Researcher: A tryptophan sits in a loop at this site on TsaE, a tRNA threonylcarbamoyladenosine biosynthesis protein from Cytophagales.

The target sequence is: MKYLNVGVEGLSQVADEIIKIGNELPVWTFVGNLGAGKTTLIKILANKLHIQDSISSPTFSYVNEYDGKVFHFDCYRLRSLEEALDFGIEEYLDSGKKCWIEWPQIVEPILPTPYLEINIEHNENISRNIYLKIIK

The starting minibinder, 81 residues long, is: GAEETRRAYREAKRAFQTAMQEALETDERFERGIAELERNGEDPDELEIKLHELNKADFPRLVALAFAEYDGLKAVRALEQ

Predicted structure:
Amino acid sequence: MKYLNVGVEGLSQVADEIIKIGNELPVWTFVGNLGAGKTTLIKILANKLHIQDSISSPTFSYVNEYDGKVFHFDCYRLRSLEEALDFGIEEYLDSGKKCWIEWPQIVEPILPTPYLEINIEHNENISRNIYLKIIK
Amino acid sequence: GAEETRRAYREAKRAFQTAMQEALETDERFERGIAELERNGEDPDELEIKLHELNKADFPRLVALAFAEYDGLKAVRALEQ
């Protein structure tokens, strides 16, 4: 799925498609740099799923839990796969709750398949290119 | 043998750590430049695009290194069974 030249208004429509496609997929990964709009998209997704907790990237704590429904990971500071295993990420992945993972590189080998990959590319100005892919 | 297996794992772990550290340092440098431009009322769009292109190029490499680390870890754990 490709969504080209997505502006601020179009991001809400892409979020609807993400929820539709990913409804039965417990793991969603978010690929893109810090300024790509990952946090903005996550806030839109959280709002559409009626999450009441405040959304922020857990860069230093590695994981936030929202409303007992979603685990939000930021793997930006992880230095090795062993470090991820040591903080117990597999227990979260096996929990039956949604797992939203920013910076998934180091944990890619241990993600259960299928999962939804959400790639956000910066485009000129405020637009984005968004790619949705089911990884099997 | 067993020592060669442990050495291969340590090397794979170090390779990921080095590549990820380089990516993080680049990201932090660009983010500082972006923040400075914004503080001065200047448009950071060129730096944001460059950072995006660098991260796009780095992602498949970092994933490949993560899989190599995982393979090494599995091999070491098999020795401990």
């Amino acid at each position: 799925m490709k969504y080209l030249n997505v502006g601020v208004e179009g991001l809400s429509q892409v979020a609807d498609e993400i929820i539709k496609i990913g409804n039965e997929l417990p793991v969603w990964t978010f690929v893109g740099n810090l300024g790509a709009g990952k946090t903005t998209l996550i806030k839109i997704l959280a709002n559409k799923l009626h999450i009441q907790d405040s959304i922020s990237s857990p860069t230093f704590s590695y994981v936030n839990e929202y409303d007992g429904k979603v685990f939000h990971f930021d793997c930006y500071r992880l230095r090795s796969l062993e470090e991820a295993l040591d903080f117990g990420i597999e227990e979260y992945l096996d929990s039956g709750k949604k797992c939203w993972i920013e910076w998934p590189q180091i944990v890619e080998p241990i993600l259960p398949t299928p999962y939804l990959e959400i790639n956000i590319e910066h485009n000129e100005n405020i637009s984005r290119n968004i790619y949705l892919k089911i990884i099997k | 043998g067993a020592e060669e297996t442990r050495r291969a794992y340590r090397e794979a772990k170090r390779a990921f750590q080095t590549a990820m550290q380089e990516a993080l340092e680049t990201d932090e440098r660009f983010e500082r430049g972006i923040a400075e431009l914004e503080r001065n009322g200047e448009d950071p769009d060129e730096l944001e695009i460059k950072l995006h292109e660098l991260n796009k190029a780095d992602f498949p490499r970092l994933v490949a290194l993560a899989f190599a680390e995982y393979d090494g870890l599995k091999a070491v754990r098999a020795l401990e069974q």

How do they meet?

Modeller: The binder's first helix lies along the target loop around Tyr76 and Arg79, while its second runs from target His122 past Gln105 and Pro109 to Leu81. All structures and outcomes here are predictions, with no affinity measurements behind them.

Researcher: What does F16Y do in the first helix?

Modeller: Predicted affinity rises, and this becomes the baseline, the design to beat. Binder Phe16 rested against target Arg79 and Ile106, while Tyr16 keeps only Ile106. Elsewhere, binder Gln17 gains a hydrogen bond to the target's Arg79 backbone, and binder Met20 and Leu24 reach the target tryptophan, Trp103. Polar links to target Tyr76 and Arg77 are lost, so the benefit may come from the helix settling differently.

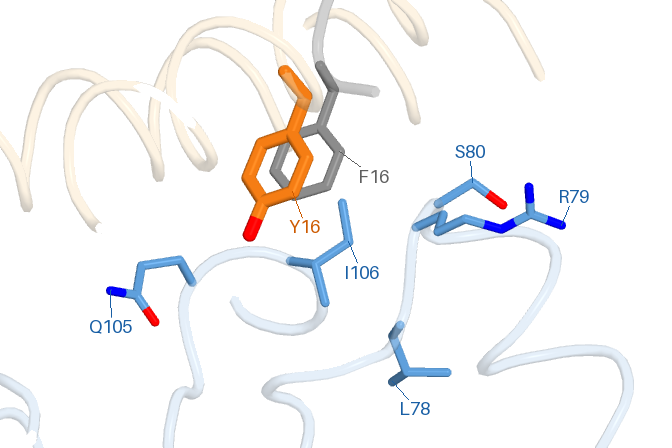
F16Y near target Arg79 and Ile106, with the old side chain gray, the new one orange and target residues blue. The close-ups each come from a single predicted structure, whose polar contacts are dashed; the discussion ignores those that don't recur across predictions.

Researcher: And D27N, further along that helix?

Modeller: It is inferior by the score. Binder Asp27 grazed target Asn33 and Leu34, and the neutral Asn27 grazes only Asn33. Binder His52 also loses a hydrogen bond to target Glu121, so the cost may be indirect.

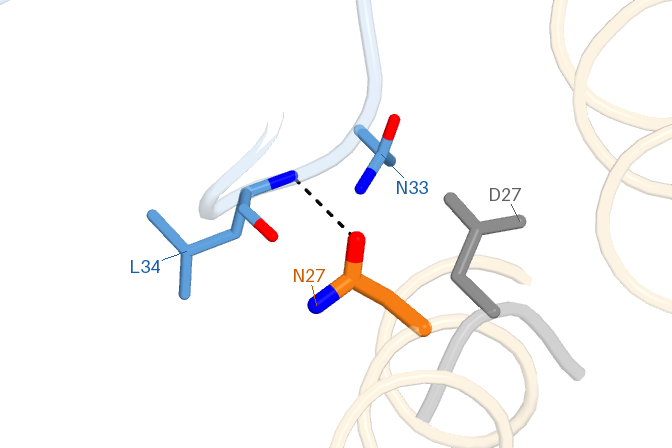
D27N beside target Asn33 and Leu34.

Researcher: What about F67L, in the second helix?

Modeller: Predicted affinity falls sharply. Binder Phe67 lay against target Glu108 and Pro109, and the leucine variant cannot be placed reliably. Aromatic rings stack well on proline, and leucine probably cannot replace that flat face.

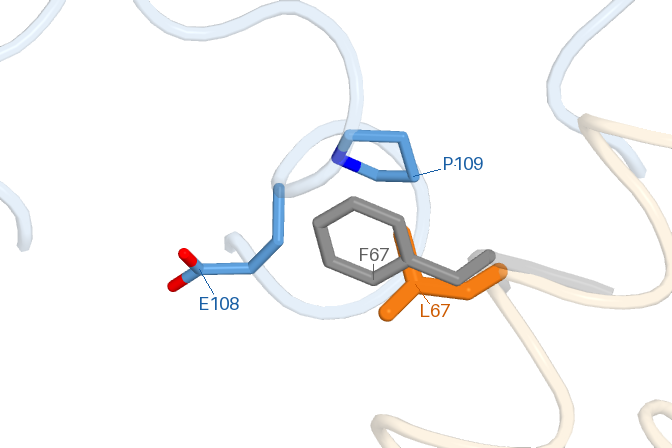
F67L laid onto the earlier pose, with target Glu108 and Pro109.

Researcher: How do E28N and E48Q fare together?

Modeller: The calculation disfavors them. Binder Glu28 brushed target Leu34, whereas Asn28 has no steady partner. Binder Gln48 keeps the glutamate's hydrogen bond to target His122 but loses the packing. Both swaps remove a negative charge, and this round cannot separate their effects.

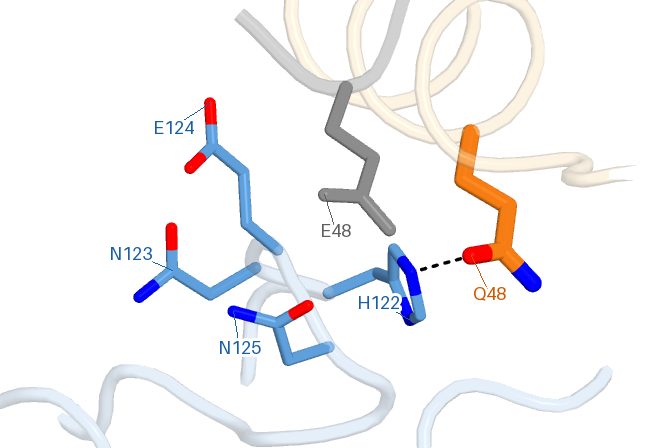
E48Q beside the target loop from His122 to Asn125.

Researcher: What happens with L73N?

Modeller: It is far inferior by the score. Binder Leu73, in the second helix, leaned on target Glu82, and with asparagine no dependable arrangement emerges. A short polar side chain may cover that surface poorly.

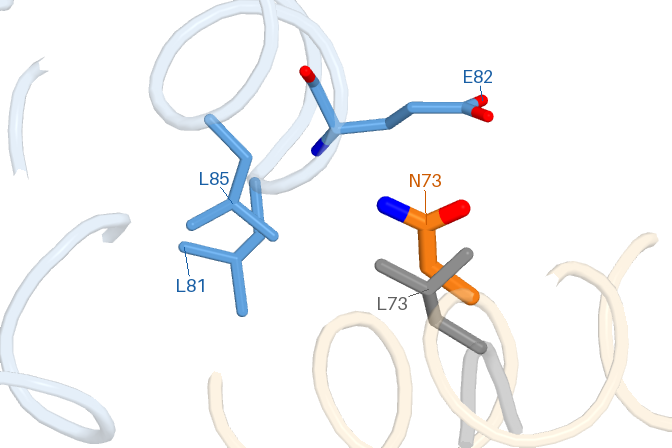
L73N laid onto the earlier pose, with target Leu81, Glu82 and Leu85.

Researcher: And L73Y combined with Q17M?

Modeller: Predicted affinity falls steeply, and the binder's placement is uncertain. Binder Gln17 touched target Arg79 and hydrogen-bonded to its backbone, a bond methionine's side chain cannot donate. Tyrosine may also be too bulky where leucine met target Glu82. Either swap could be responsible.

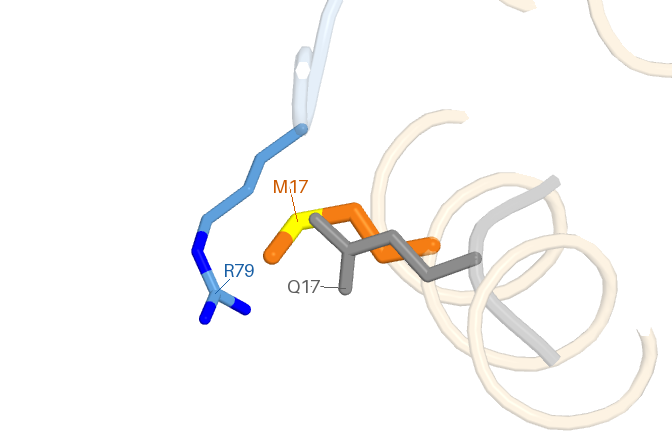
Q17M beside target Arg79.

Researcher: What comes of E48K with E69Q?

Modeller: Predicted affinity is essentially unchanged, so the baseline stays. Binder Lys48 trades the glutamate's contacts with target His122 for a hydrogen bond to the target's Asn125 backbone. Binder Gln69 stops packing against target Leu81 but still bonds to its backbone and touches target Ser80. Neither negative charge looks essential, though opposing effects could cancel.

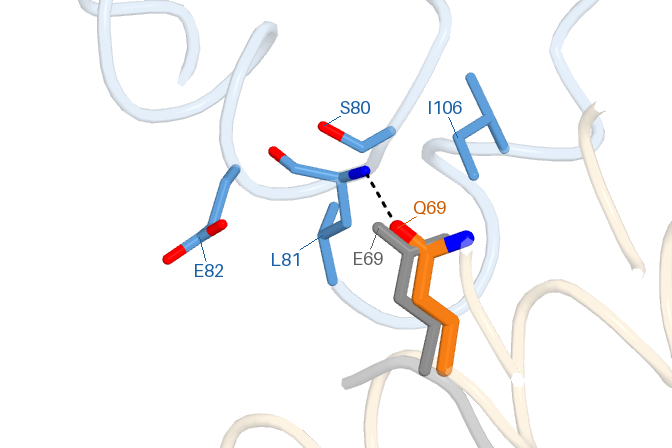
E69Q with target Ser80, Leu81 and Glu82.

Researcher: Back in the first helix, how does L24F do?

Modeller: It is disfavored by the calculation. Binder Leu24 touched target Tyr76 and Trp103, while Phe24 touches Tyr76 and Arg77. Binder Gln17 also stops resting on target Arg79. The second helix gains polar contacts, but these apparently do not make up for the losses.

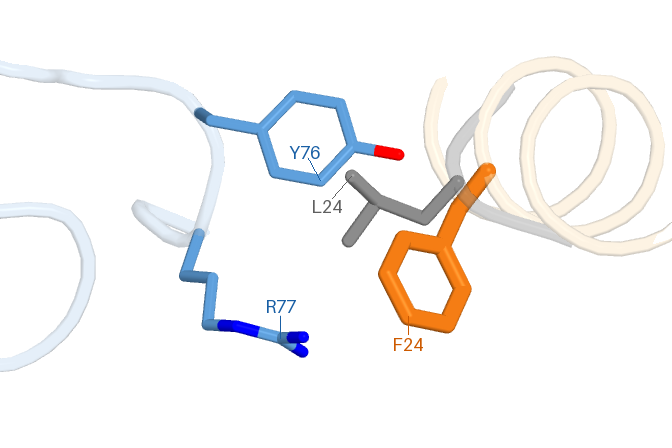
L24F near target Tyr76 and Arg77, with the old binder laid onto the new pose.

Researcher: And the charge reversal E31K?

Modeller: There is a large fall in predicted affinity. Binder Glu31, in the first helix, hydrogen-bonded to target Asn33, and the lysine variant has no trustworthy placement. Lysine's side chain cannot accept a hydrogen bond, which may be part of the reason.

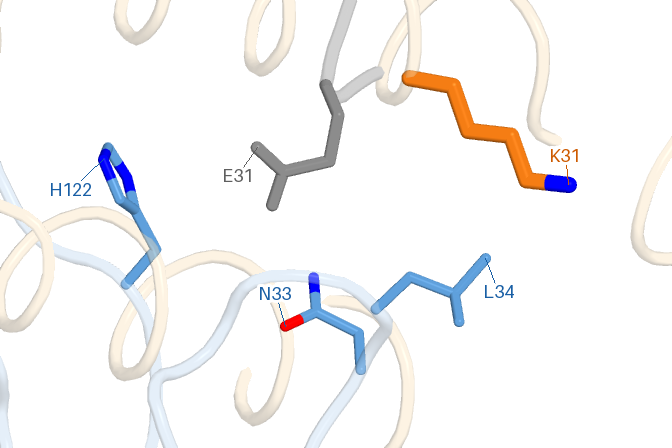
E31K laid onto the earlier pose, with target Asn33, Leu34 and His122.

Researcher: What about L24Q and H52D, one in each helix?

Modeller: The pair is superior by the score and joins F16Y in the baseline. Binder Gln24 gives up leucine's contact with target Trp103, but stays against target Tyr76 and hydrogen-bonds to its backbone. Binder His52 bonded to target Glu121. Asp52 still touches that residue, but bonds to target Asn33 and the backbone of target His122, against which it also rests. Pairing with exposed loop backbone plausibly helps, though neither swap can be credited alone.

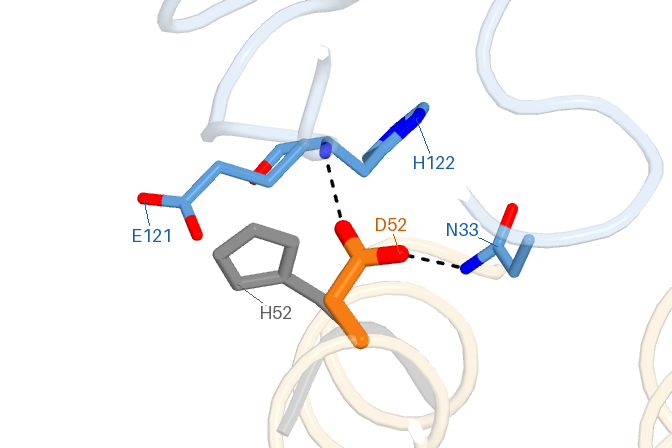
H52D near target Asn33, Glu121 and His122, with the old binder laid onto the new pose.

Researcher: How does D27N fare on this baseline?

Modeller: Predicted affinity rises, and the swap is kept. Binder Asp27 lay against target Leu34, whereas Asn27 meets target Trp103. Next door, binder Glu28 gains a hydrogen bond to target Tyr76 and a salt bridge to target Arg77. The same swap was disfavored earlier, so its value depends on context, perhaps on having Gln24 one helical turn away.

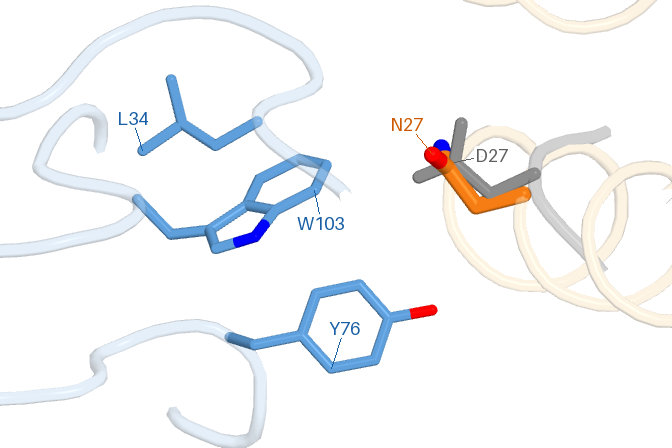
D27N with target Leu34, Tyr76 and Trp103.

Researcher: What do Q24V and D45T do?

Modeller: Together they are inferior by the score. Binder Val24 still touches target Tyr76, but the hydrogen bonds Gln24 made are gone. Binder Asp45 bonded to the target's Asn125 backbone, while Thr45 only skims target Asn123 and Glu124. A salt bridge to target Glu121 also disappears. Lost polar pairing is a likely cause, at either position or both.

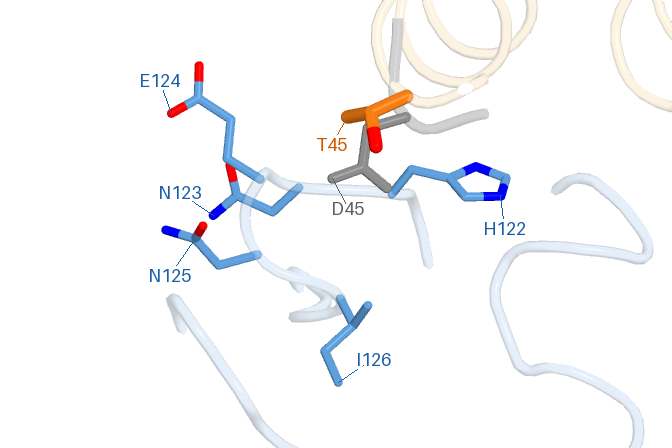
D45T beside target Asn123, Glu124 and Asn125.

Researcher: And L62N?

Modeller: The calculation strongly disfavors it. Binder Leu62, midway along the second helix, sat against target Gln105, and the variant finds no convincing fit. Although glutamine is polar, its carbon stem offers a surface that leucine probably covers better.

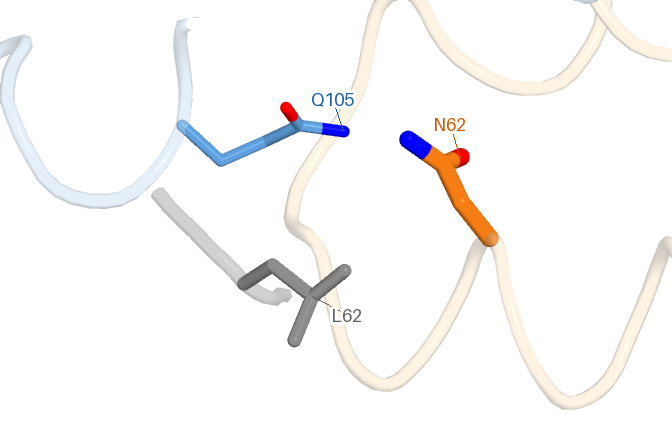
L62N laid onto the earlier pose, with target Gln105.

Researcher: One turn along, what does A66R do?

Modeller: Predicted affinity falls a long way. Binder Ala66 nestled against target Ile106 and Pro109, and with arginine the complex is poorly defined. A long, charged side chain probably has no room where a methyl group met those nonpolar residues.

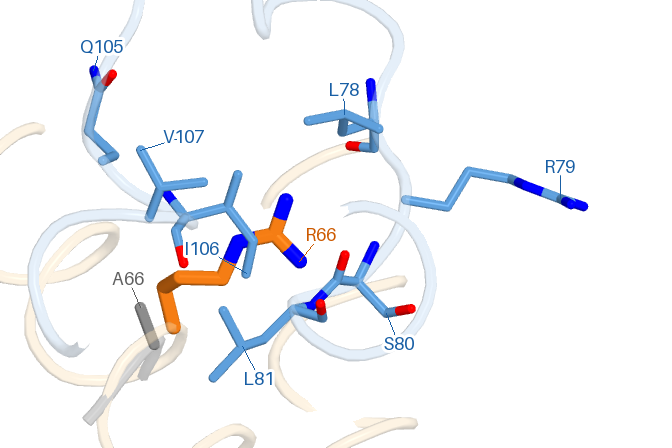
A66R laid onto the earlier pose, with target Leu78, Leu81 and Ile106.

Researcher: How about E69A?

Modeller: It is much inferior by the score. Binder Glu69 touched target Ser80 and Leu81 and hydrogen-bonded to the backbone of target Leu81 and Glu82, at the start of a helix. The alanine variant has no reliable placement. Since glutamine was tolerated in an earlier pair, accepting a backbone hydrogen bond seems more important than the charge.

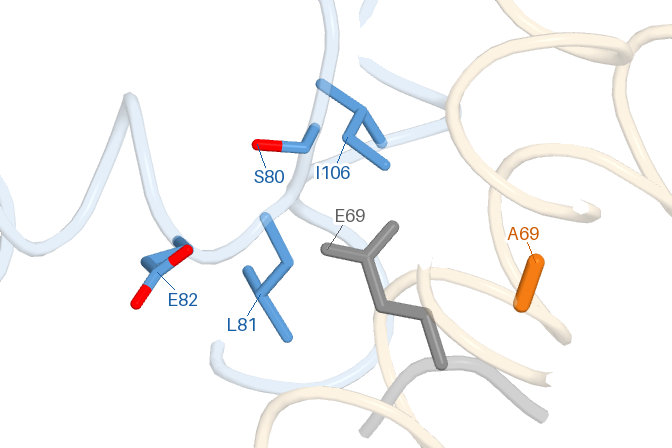
E69A laid onto the earlier pose, with target Ser80, Leu81 and Glu82.

Researcher: What does E48Q do by itself?

Modeller: It is about level by the score, so Glu48 stays. Both binder side chains rest on target His122, and glutamine adds a hydrogen bond, while binder Leu51 loses touch with target Asn33. This suggests E28N carried the earlier pair's cost, although the baseline has changed since.

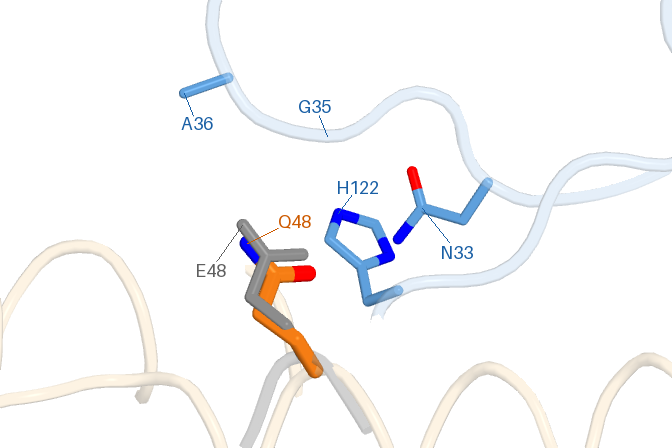
E48Q with target Asn33 and His122.

Researcher: And F59P?

Modeller: It is heavily disfavored by the calculation. Binder Phe59 spanned target Val31 and Gln105, while Pro59 reaches only Val31. Binder Asp45 loses its bond to the target backbone, and binder Glu48 ends up near the like charge of target Glu124. Proline may distort the second helix as well as removing the ring.

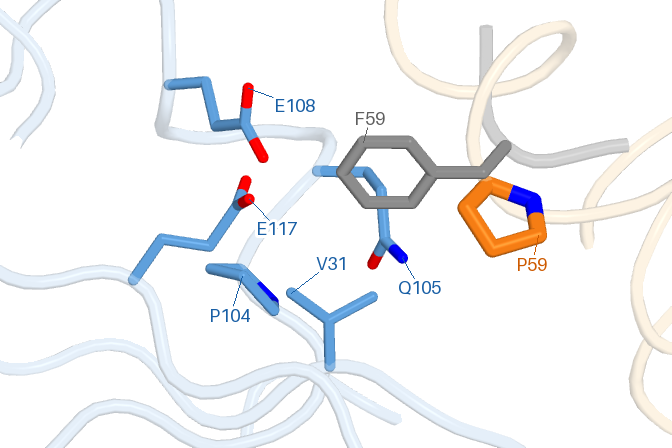
F59P with target Val31, Pro104 and Gln105.

Researcher: Which design ranks best overall?

Modeller: The one carrying F16Y, L24Q, D27N and H52D. It is far superior to the start by the score, and its interface is predicted with confidence.

Its sequence is: GAEETRRAYREAKRAYQTAMQEAQETNERFERGIAELERNGEDPDELEIKLDELNKADFPRLVALAFAEYDGLKAVRALEQ

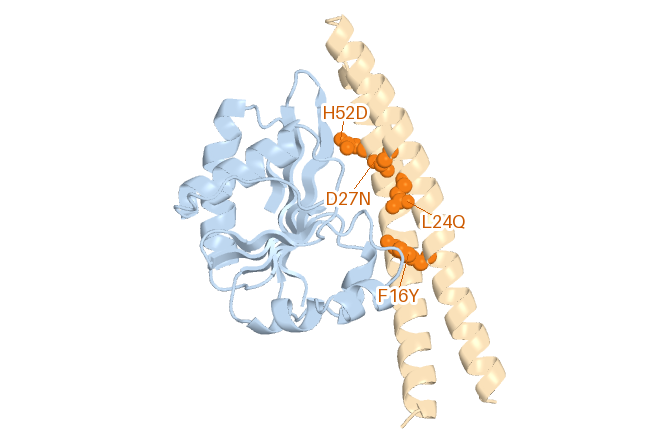
The whole final complex, with the target pale blue, the binder pale orange and side chains that differ from the start as orange spheres.

Researcher: So what does this target want from a binder?

Modeller: On the binder's second helix, the predictions favor a nonpolar face against the target stretch from Gln105 to Pro109, with aromatic Phe59 and Phe67, aliphatic Leu62 and small Ala66. Beside it, they favor binder Leu73 and a hydrogen-bond acceptor at position 69 for the target's Leu81 backbone.

Toward the target's loops, they favor binder Tyr16 against target Ile106, and the polar pair Gln24 and Asp52 reaching the backbone of target Tyr76 and His122. With that pair present, binder Asn27 is preferred, beside target Trp103. Binder position 48 appears tolerant.

The binder changes they argue against most are proline at 59, asparagine at 62 or 73, arginine at 66, loss of the ring at 67, alanine at 69 and lysine at 31.